User: What surface of Altarchaeum adenosyl-chloride synthase does this nanobody cover?

Target: MKSVSIISDLEDFYVVQIFGKIFERCKKHINTFNVRVKNFSIIEACFKIYSLSGLKDVVFVCVVDPGVGTKRKIKIIKTKKNFFIGPDNGIFSLIDENLIEKIIEVSNEQFSPSPTFHGRDIFAVIAGKILNGHKIESFGKEVKEIKRVDLKNKILYIDEFGDIITAINNKKIMAKFGEILKVKIMCKDKKVKIIESKFVRTYADEKEKFVIYKGSSGFLEIAKFKDNAAKILNVKIGDGIKILD

Starting binder: EVQLVESGGGVVQPGGSLRLSCAASGFTFSSLTMYWYRQAAGIERELIASITGGGRTFYVDSVKGRFTISRDNSENTMYLQMNSLRAEDTGLYYCAKFGAPIVTVEEGEEDKYNVWGQGTLVTVSS

Backbone model:
């Protein structure tokens, strides 16, 4: 393993403490990365973990953990390319089951953590030991499953420009470029929002309508040229969204 | 001004055929999904077929294999070829398009903001 990445909703002060614990246990020169998600956002964490899972030789320390100190389990996931350490609370839901080689459920009795900061006191310790060559079987028992939440037909992410990344797979769209598609968004109070979106190759191909296009992440995206689609539509991560025929 | 004008309705015997037309104006016809609905007496309008701007079609089960939707984008016209007609096909036939770039509606009322033609009457009787 050449790299460690933190994926968390934590401020940098807490992220530094996590790195500190990692480097107490790994003295090798390794590359470090920090990826911030919005506070408490399991869905955004799912998207970012999935989006980065194609990297190679990374230990991911995933700290979006509103259930810290409760009975929620801690999992280590080994894929061909990477390791993932984090709470079993659905943040790993987009990791393809076919890419998972092994899952370890961490045995907590070998740690003496703060009840509110397992990311520093458990996850970081495990990450440092993995980077130093320890086998993950030493941290707990092998299990077959992780918790998965249903993200079908949901908004996964909204970027700083207000562009909307959906959980609708690029492969599911059968439209030709230039077609106008109806998109249904689930609002509160039994209301739905219906919008027209033009299917385009890239967001700049249409300057007046909402656009829908195949995103680089493998999911369909909705945008409006030089405008904030998410604000106009008043949508948030986790809202329901689907294409109507 | 958006307009949809249906034609081609009439009286036909069971097993007969009719071809309906929908002439469209006032919008970019070629990019939009177009719809055929029908309304029998005492019943709400029901979707029966649709065709996308790219030519993909959808049919409800009751008309599959008997009805064919098509479009001619150069003439801004949609068609419904109705074969093997049955008494239960009797009703007013409407063409429609979705009429707004953004709407908020109650769930289940998505058709409320369609733009409708006036309808053309099809009567299947012996």
């Amino acid at each position: 393993m050449k790299s460690v990445s933190i994926i968390s909703d934590l401020e940098d002060f807490y992220v530094v403490q996590i790195f500190g614990k990692i480097f107490e246990r790994c003295k090798k020169h390794i590359n470090t990365f920090n990826v911030r998600v919005k506070n408490f956002s399991i869905i955004e964490a799912c998207f970012k973990i999935y989006s980065l899972s194609g990297l190679k030789d990374v230990v991911f320390v995933c700290v979006v953990d509103p259930g810290v100190g409760t009975k929620r389990k801690i999992k280590i996931i080994k894929t061909k390319k990477n390791f993932f350490i984090g709470p079993d609370n659905g943040i790993f839901s987009l990791i393809d089951e076919n890419l998972i080689e092994k899952i370890i459920e961490v045995s907590n009795e070998q740690f003496s953590p703060s009840p509110t900061f397992h990311g520093r006191d458990i996850f970081a310790v495990i990450a440092g030991k993995i980077l130093n060559g320890h086998k993950i079987e030493s941290f707990g028992k092998e299990v077959k499953e992780i918790k998965r939440v249903d993200l079908k037909n949901k908004i996964l992410y909204i970027d700083e420009f207000g562009d909307i990344i959906t959980a609708i797979n690029n492969k599911k769209i059968m439209a030709k470029f230039g077609e106008i598609l109806k998109v249904k968004i689930m609002c509160k109070d039994k209301k739905v929002k219906i919008i027209e979106s033009k299917f385009v190759r890239t967001y700049a191909d249409e300057k007046e309508k909402f656009v829908i296009y195949k995103g680089s992440s493998g999911f369909l995206e909705i945008a409006k040229f030089k405008d904030n689609a998410a604000k106009i539509l008043n949508v948030k991560i986790g809202d329901g969204i689907k294409i109507l025929d | 001004e958006v307009q949809l004008v249906e034609s081609g309705g009439g009286v036909v015997q069971p097993g007969g055929s009719l071809r309906l037309s929908c002439a469209a104006s006032g919008f970019t016809f070629s990019s939009l999904t177009m719809y055929w609905y029908r309304q029998a007496a005492g019943i709400e309008r029901e979707l029966i077929a649709s065709i996308t701007g790219g030519g993909r079609t959808f049919y409800v089960d009751s008309v599959k294999g008997r009805f064919t939707i098509s479009r001619d984008n150069s003439e801004n016209t949609m068609y419904l070829q109705m074969n093997s007609l049955r008494a239960e096909d009797t009703g007013l036939y409407y063409c429609a398009k979705f009429g707004a770039p953004i709407v908020t509606v109650e769930e289940g009322e998505e058709d409320k903001y369609n733009v409708w033609g006036q309808g053309t009457l099809v009567t299947v009787s012996s």

Expert: It covers strands and loops where lysines and glutamates surround hydrophobic side chains. The binder's CDR3 pairs backbone to backbone with target Lys190 through Glu196, while CDR1 and CDR2 meet Met174, Glu179 and Ile180. Numbering is sequential along each chain. Every structure and binding change here is computed rather than measured.

User: Evaluate the effect of the binder swap V105F on affinity.

Expert: Predicted affinity drops sharply. Val105 in CDR3 shares a backbone hydrogen bond with target Val192. Phenylalanine may be too bulky for that pairing, though the variant has no reliable pose to inspect.

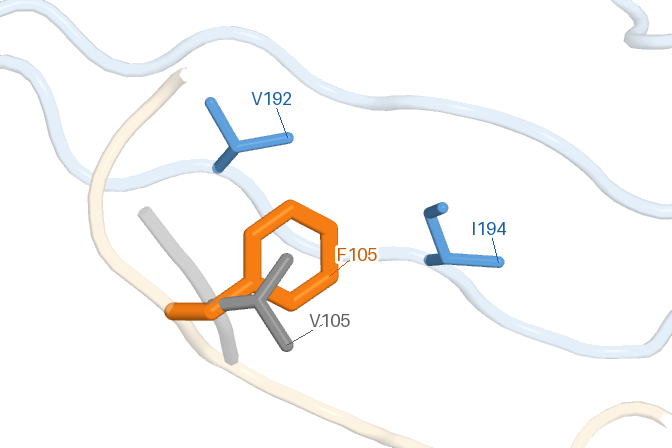
V105F near target Val192 and Ile194, with the old side chain gray, the new one orange and target residues blue. Only one of the repeated predictions is pictured each time, with dashes for its possible hydrogen bonds; the text follows the consensus of the predictions, so the two can differ.

User: Does G53K bind more tightly than the start?

Expert: No, predicted binding is much weaker. Gly53 in CDR2 only grazes target Glu179. Lysine could complement that charge, but the variant cannot be placed confidently, perhaps because a side chain lacks room.

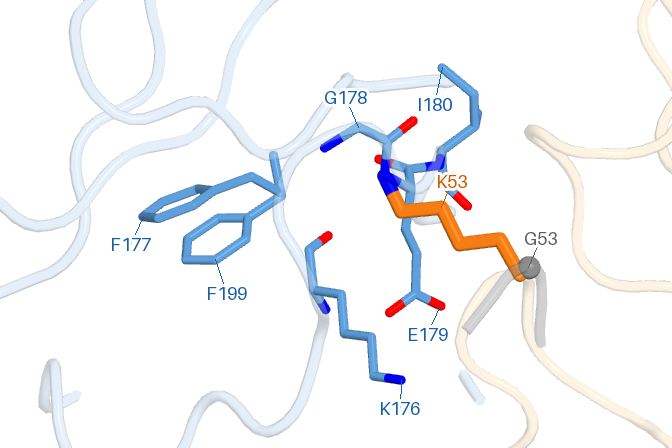
G53K with target Lys176 through Ile180 and Phe199.

User: Does A100K strengthen binding?

Expert: No, modelled binding gets far weaker. Ala100 in CDR3 lightly brushes target Glu196, and lysine leaves the pose uncertain. So faint a contact does not explain the loss.

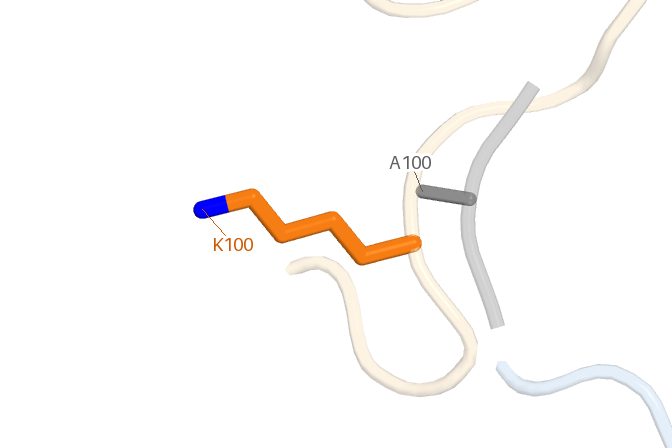
A100K, with no target residue near enough to draw.

User: Should F98E with V103D bind worse than the start?

Expert: Yes, the prediction is far worse. In CDR3, Phe98 rests against target Lys182, Ile194 and Glu196, while Val103 touches Ile194 and bonds to its backbone. No dependable pose emerges afterward. Two carboxylates probably suit this hydrophobic patch poorly, but neither swap can be blamed individually.

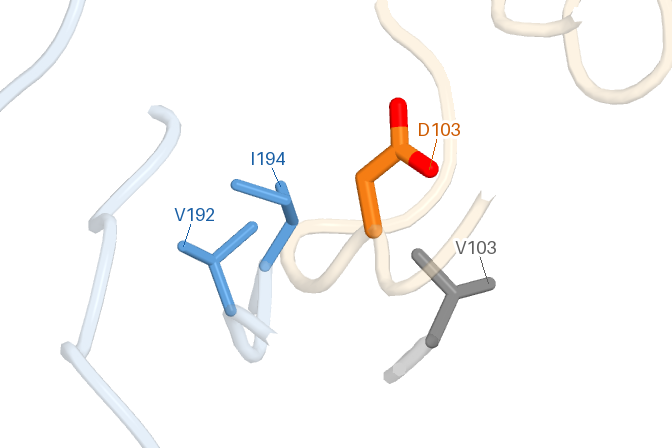
V103D beside target Val192 and Ile194.

User: Is F98W a poorer binder than the start?

Expert: No, it is predicted to be much better, and becomes the best design so far. Tryptophan meets the same target residues as phenylalanine: Lys182, Ile194 and Glu196. Its larger ring plausibly covers the isoleucine and the neighbouring side chains' carbon stems more fully.

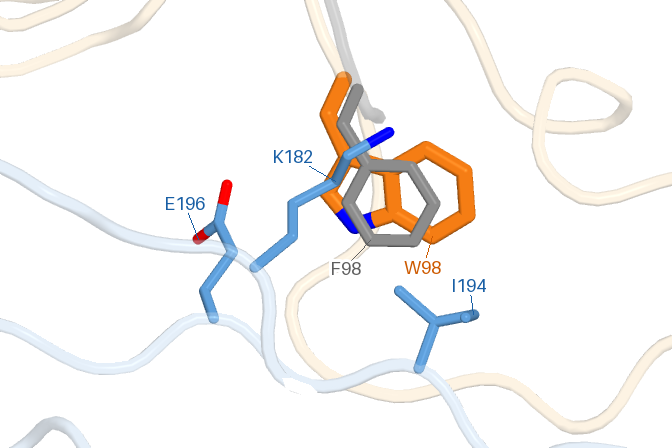
F98W with target Lys182, Ile194 and Glu196.

User: Which direction does binding move when I102E is added?

Expert: Steeply downward, in the prediction. Ile102 in CDR3 lies against target Lys193 and Ile195. Glutamate yields no trustworthy pose, suggesting that nonpolar contact matters more here than a charge opposite the lysine's.

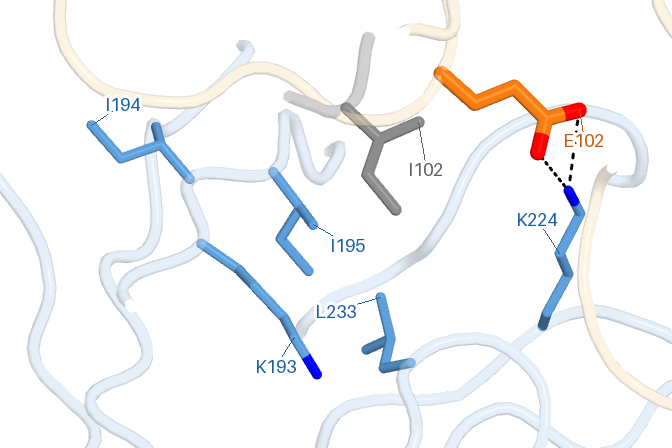
I102E near target Lys193, Ile194, Ile195, Lys224 and Leu233.

User: Evaluate the effect of E107W.

Expert: Computed affinity decreases greatly. Glu107 in CDR3 touches target Val192 and shares a backbone hydrogen bond with Lys190. With tryptophan the placement is unresolved. A large neutral ring may be a poor substitute for an acid among these lysines.

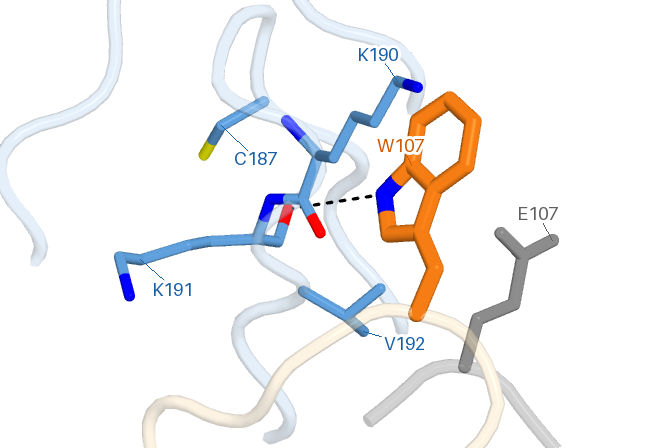
E107W with target Cys187, Lys190, Lys191 and Val192.

User: Does R56K bind more tightly than the best design so far?

Expert: No, expected binding is far weaker. Arg56 in CDR2 contacts target Met174 and Ala175, hydrogen-bonds to the Met174 backbone and forms a salt bridge with Glu179. Lysine trades these for a salt bridge to target Asp245, so positive charge alone seems insufficient.

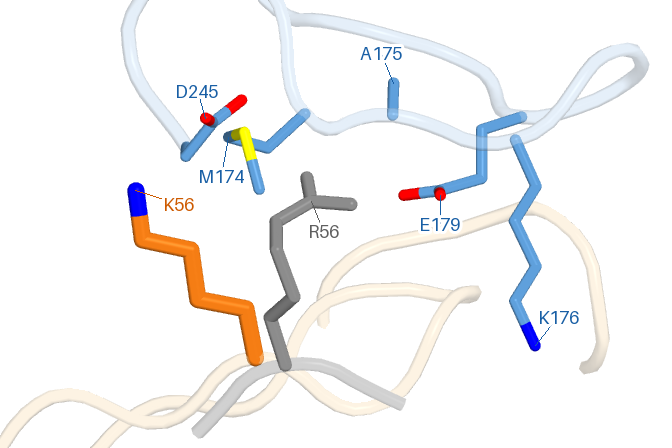
R56K among target Met174, Ala175, Lys176, Glu179 and Asp245.

User: Does P101L strengthen binding?

Expert: No, predicted binding stays about the same, so proline remains. Both residues at this CDR3 position make the backbone hydrogen bond with target Glu196, and leucine adds no contact.

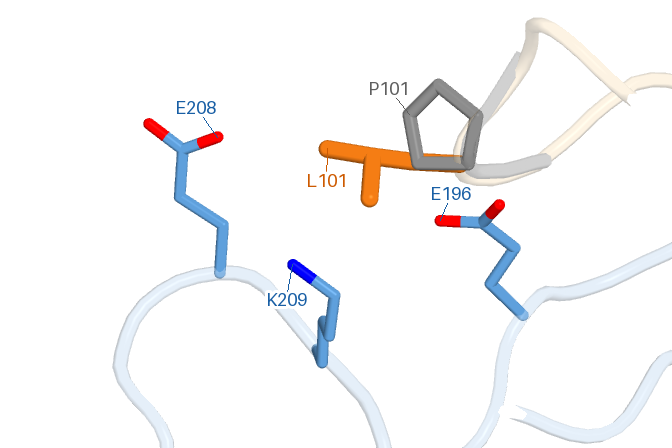
P101L near target Glu196, Glu208 and Lys209.

User: Should L32Y bind worse than the best design so far?

Expert: No, it is expected to bind better, and is carried forward. Leu32 in CDR1 touches target Ile180. Tyrosine keeps that contact and reaches target Glu196 with packing and a hydrogen bond, which probably explains the gain. Elsewhere, binder Ser31 gains a hydrogen bond to the target's Gly178 backbone, while binder Thr52 loses its bond to Glu179.

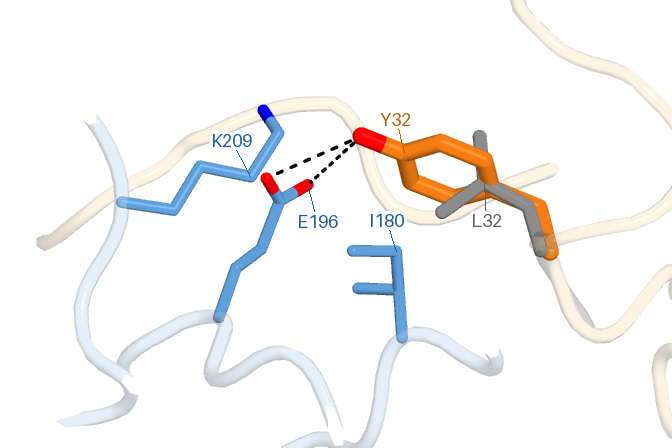
L32Y with target Ile180, Glu196 and Lys209.

User: Does adding V105N make a poorer binder?

Expert: Yes, a much poorer one by prediction. Val105 pairs with the backbone of target Val192, whereas asparagine gives no credible pose. Together with the phenylalanine round, this suggests a need for valine's compact, strand-favoring shape.

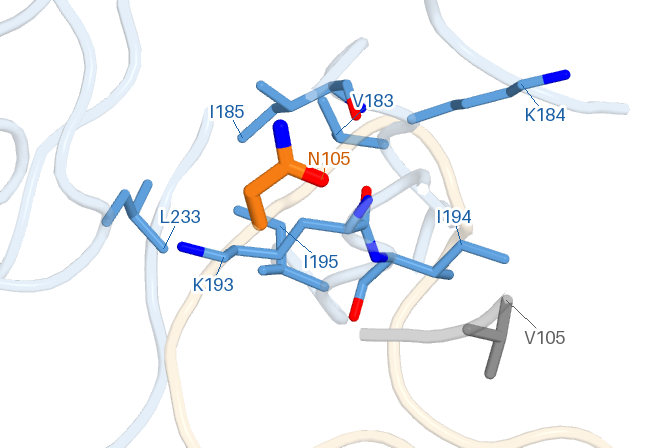
V105N with target Val183 through Ile185, Lys193 through Ile195, and Leu233.

User: Which way does binding move with R56Y?

Expert: Modelled binding stays roughly flat, and arginine is retained. In the best design so far, Arg56 leans on target Met174 and forms a salt bridge with Asp245. Tyrosine keeps only the Met174 contact, while binder Glu110 gains contacts with target Lys182, Lys184 and Leu244. Since lysine loses Met174 and fares badly, that packing may matter more than charge.

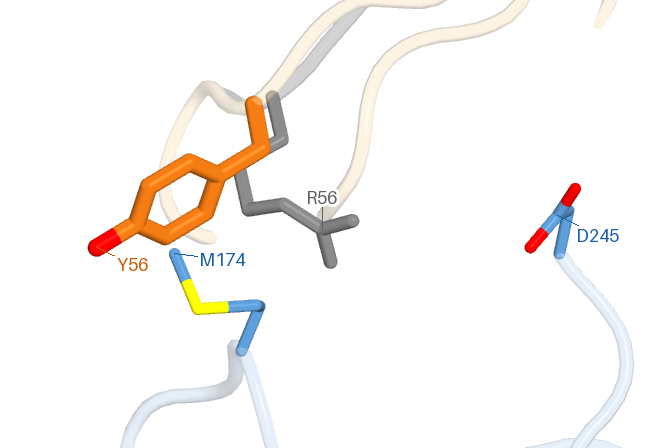
R56Y beside target Met174 and Asp245.

User: Evaluate P101Y together with E106V.

Expert: Predicted affinity increases, and both CDR3 swaps are kept. Tyr101 preserves the backbone bond with target Glu196, adds packing against Lys209 and Phe210, and hydrogen-bonds to the Phe210 backbone. Binder Glu106 rests on target Lys191, whereas valine only skims Lys190 and Lys191. Binder Arg56 also gains a bond to the target's Asp245 backbone, and binder Glu107 gains packing against Lys184. The tyrosine contacts could contribute, but this round isolates neither swap.

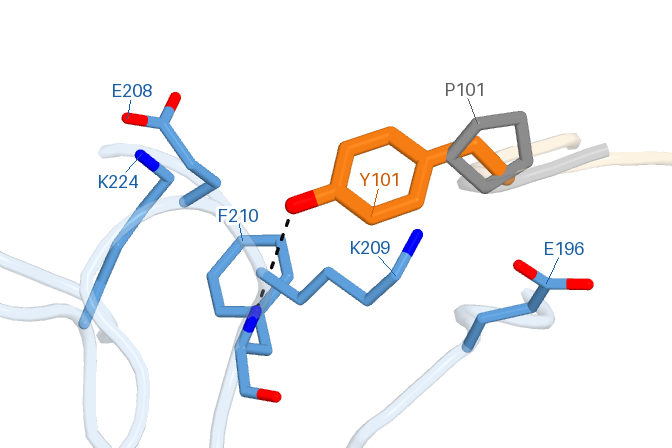
P101Y with target Glu196, Glu208, Lys209, Phe210 and Lys224.

User: Does G53H with E107F bind more tightly than that design?

Expert: No, computed binding is much weaker. Binder Gly53 sits just within reach of target Glu179. Binder Glu107 contacts target Val192, bonds to the Lys190 backbone and forms a salt bridge with Lys184. The variant's pose is unreliable. Both positions also fare badly with larger residues in earlier rounds, so either swap could be responsible.

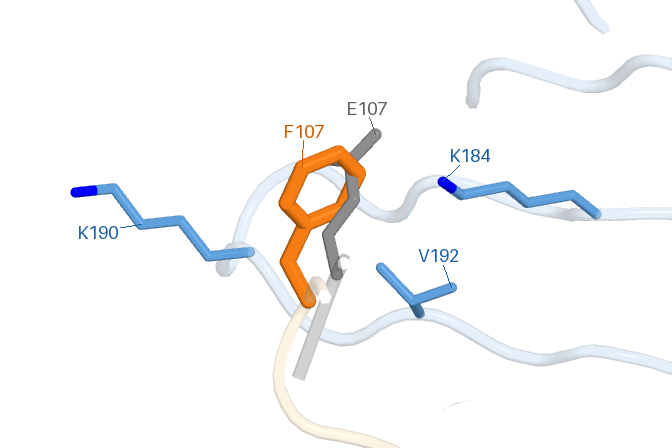
E107F near target Lys184, Lys190 and Val192.

User: Does T104V strengthen binding?

Expert: No, predicted binding is essentially unchanged, so threonine stays. Thr104 in CDR3 touches target Lys191, and the similarly shaped valine also reaches Lys193. Binder Ile102 gains contact with target Phe210, while binder Arg56 loses its bond to the Asp245 backbone. These changes may offset each other.

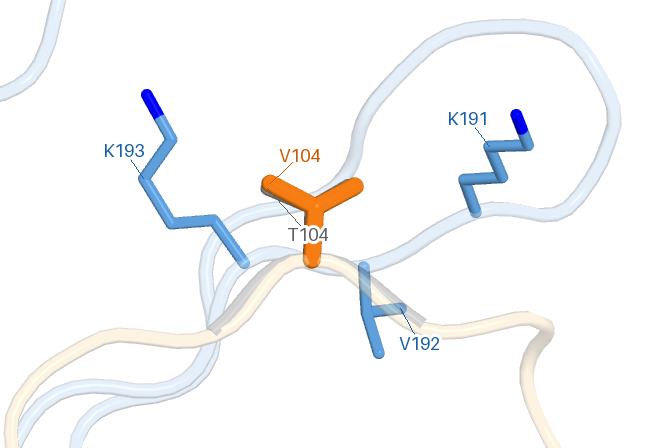
T104V with target Lys191, Val192 and Lys193.

User: Which design is best overall?

Expert: The one carrying L32Y, F98W, P101Y and E106V. It is predicted to bind far better than the start, with a confidently modelled interface.

Final binder: EVQLVESGGGVVQPGGSLRLSCAASGFTFSSYTMYWYRQAAGIERELIASITGGGRTFYVDSVKGRFTISRDNSENTMYLQMNSLRAEDTGLYYCAKWGAYIVTVVEGEEDKYNVWGQGTLVTVSS

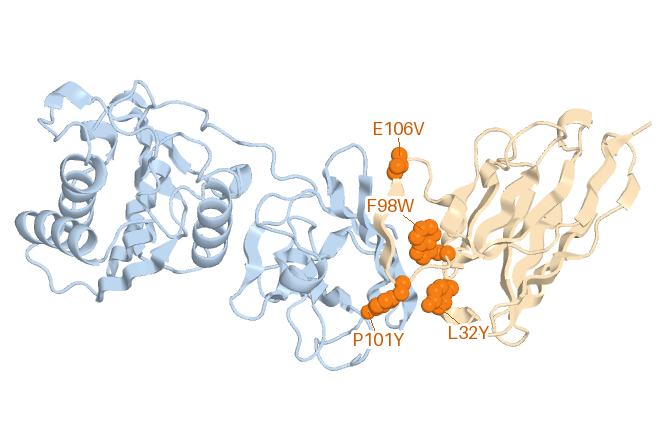
The final complex, with the target pale blue, the binder pale orange and side chains differing from the start as orange spheres.

User: What does this target want from a binder?

Expert: The predictions favor a CDR3 whose positions 101, 103, 105 and 107 pair with the backbone of target Glu196, Ile194, Val192 and Lys190. Around that pairing, they favor tryptophan at 98 over target Ile194 and tyrosine at 32 reaching Glu196. Tyrosine at 101, against target Lys209 and Phe210, is supported only alongside binder Val106.

They also favor keeping the binder's hydrophobic Ile102, compact Val105, tiny Gly53, small Ala100 and acidic Glu107, which faces target Lys184. Position 56 accepts arginine or tyrosine against target Met174, and 104 accepts threonine or valine.

They disfavor lysine at 53, 56 or 100, glutamate at 102, acids at 98 and 103 together, phenylalanine or asparagine at 105, and tryptophan at 107. Although this surface is rich in charges, fit and packing appear to be better guides than simply adding an opposite charge.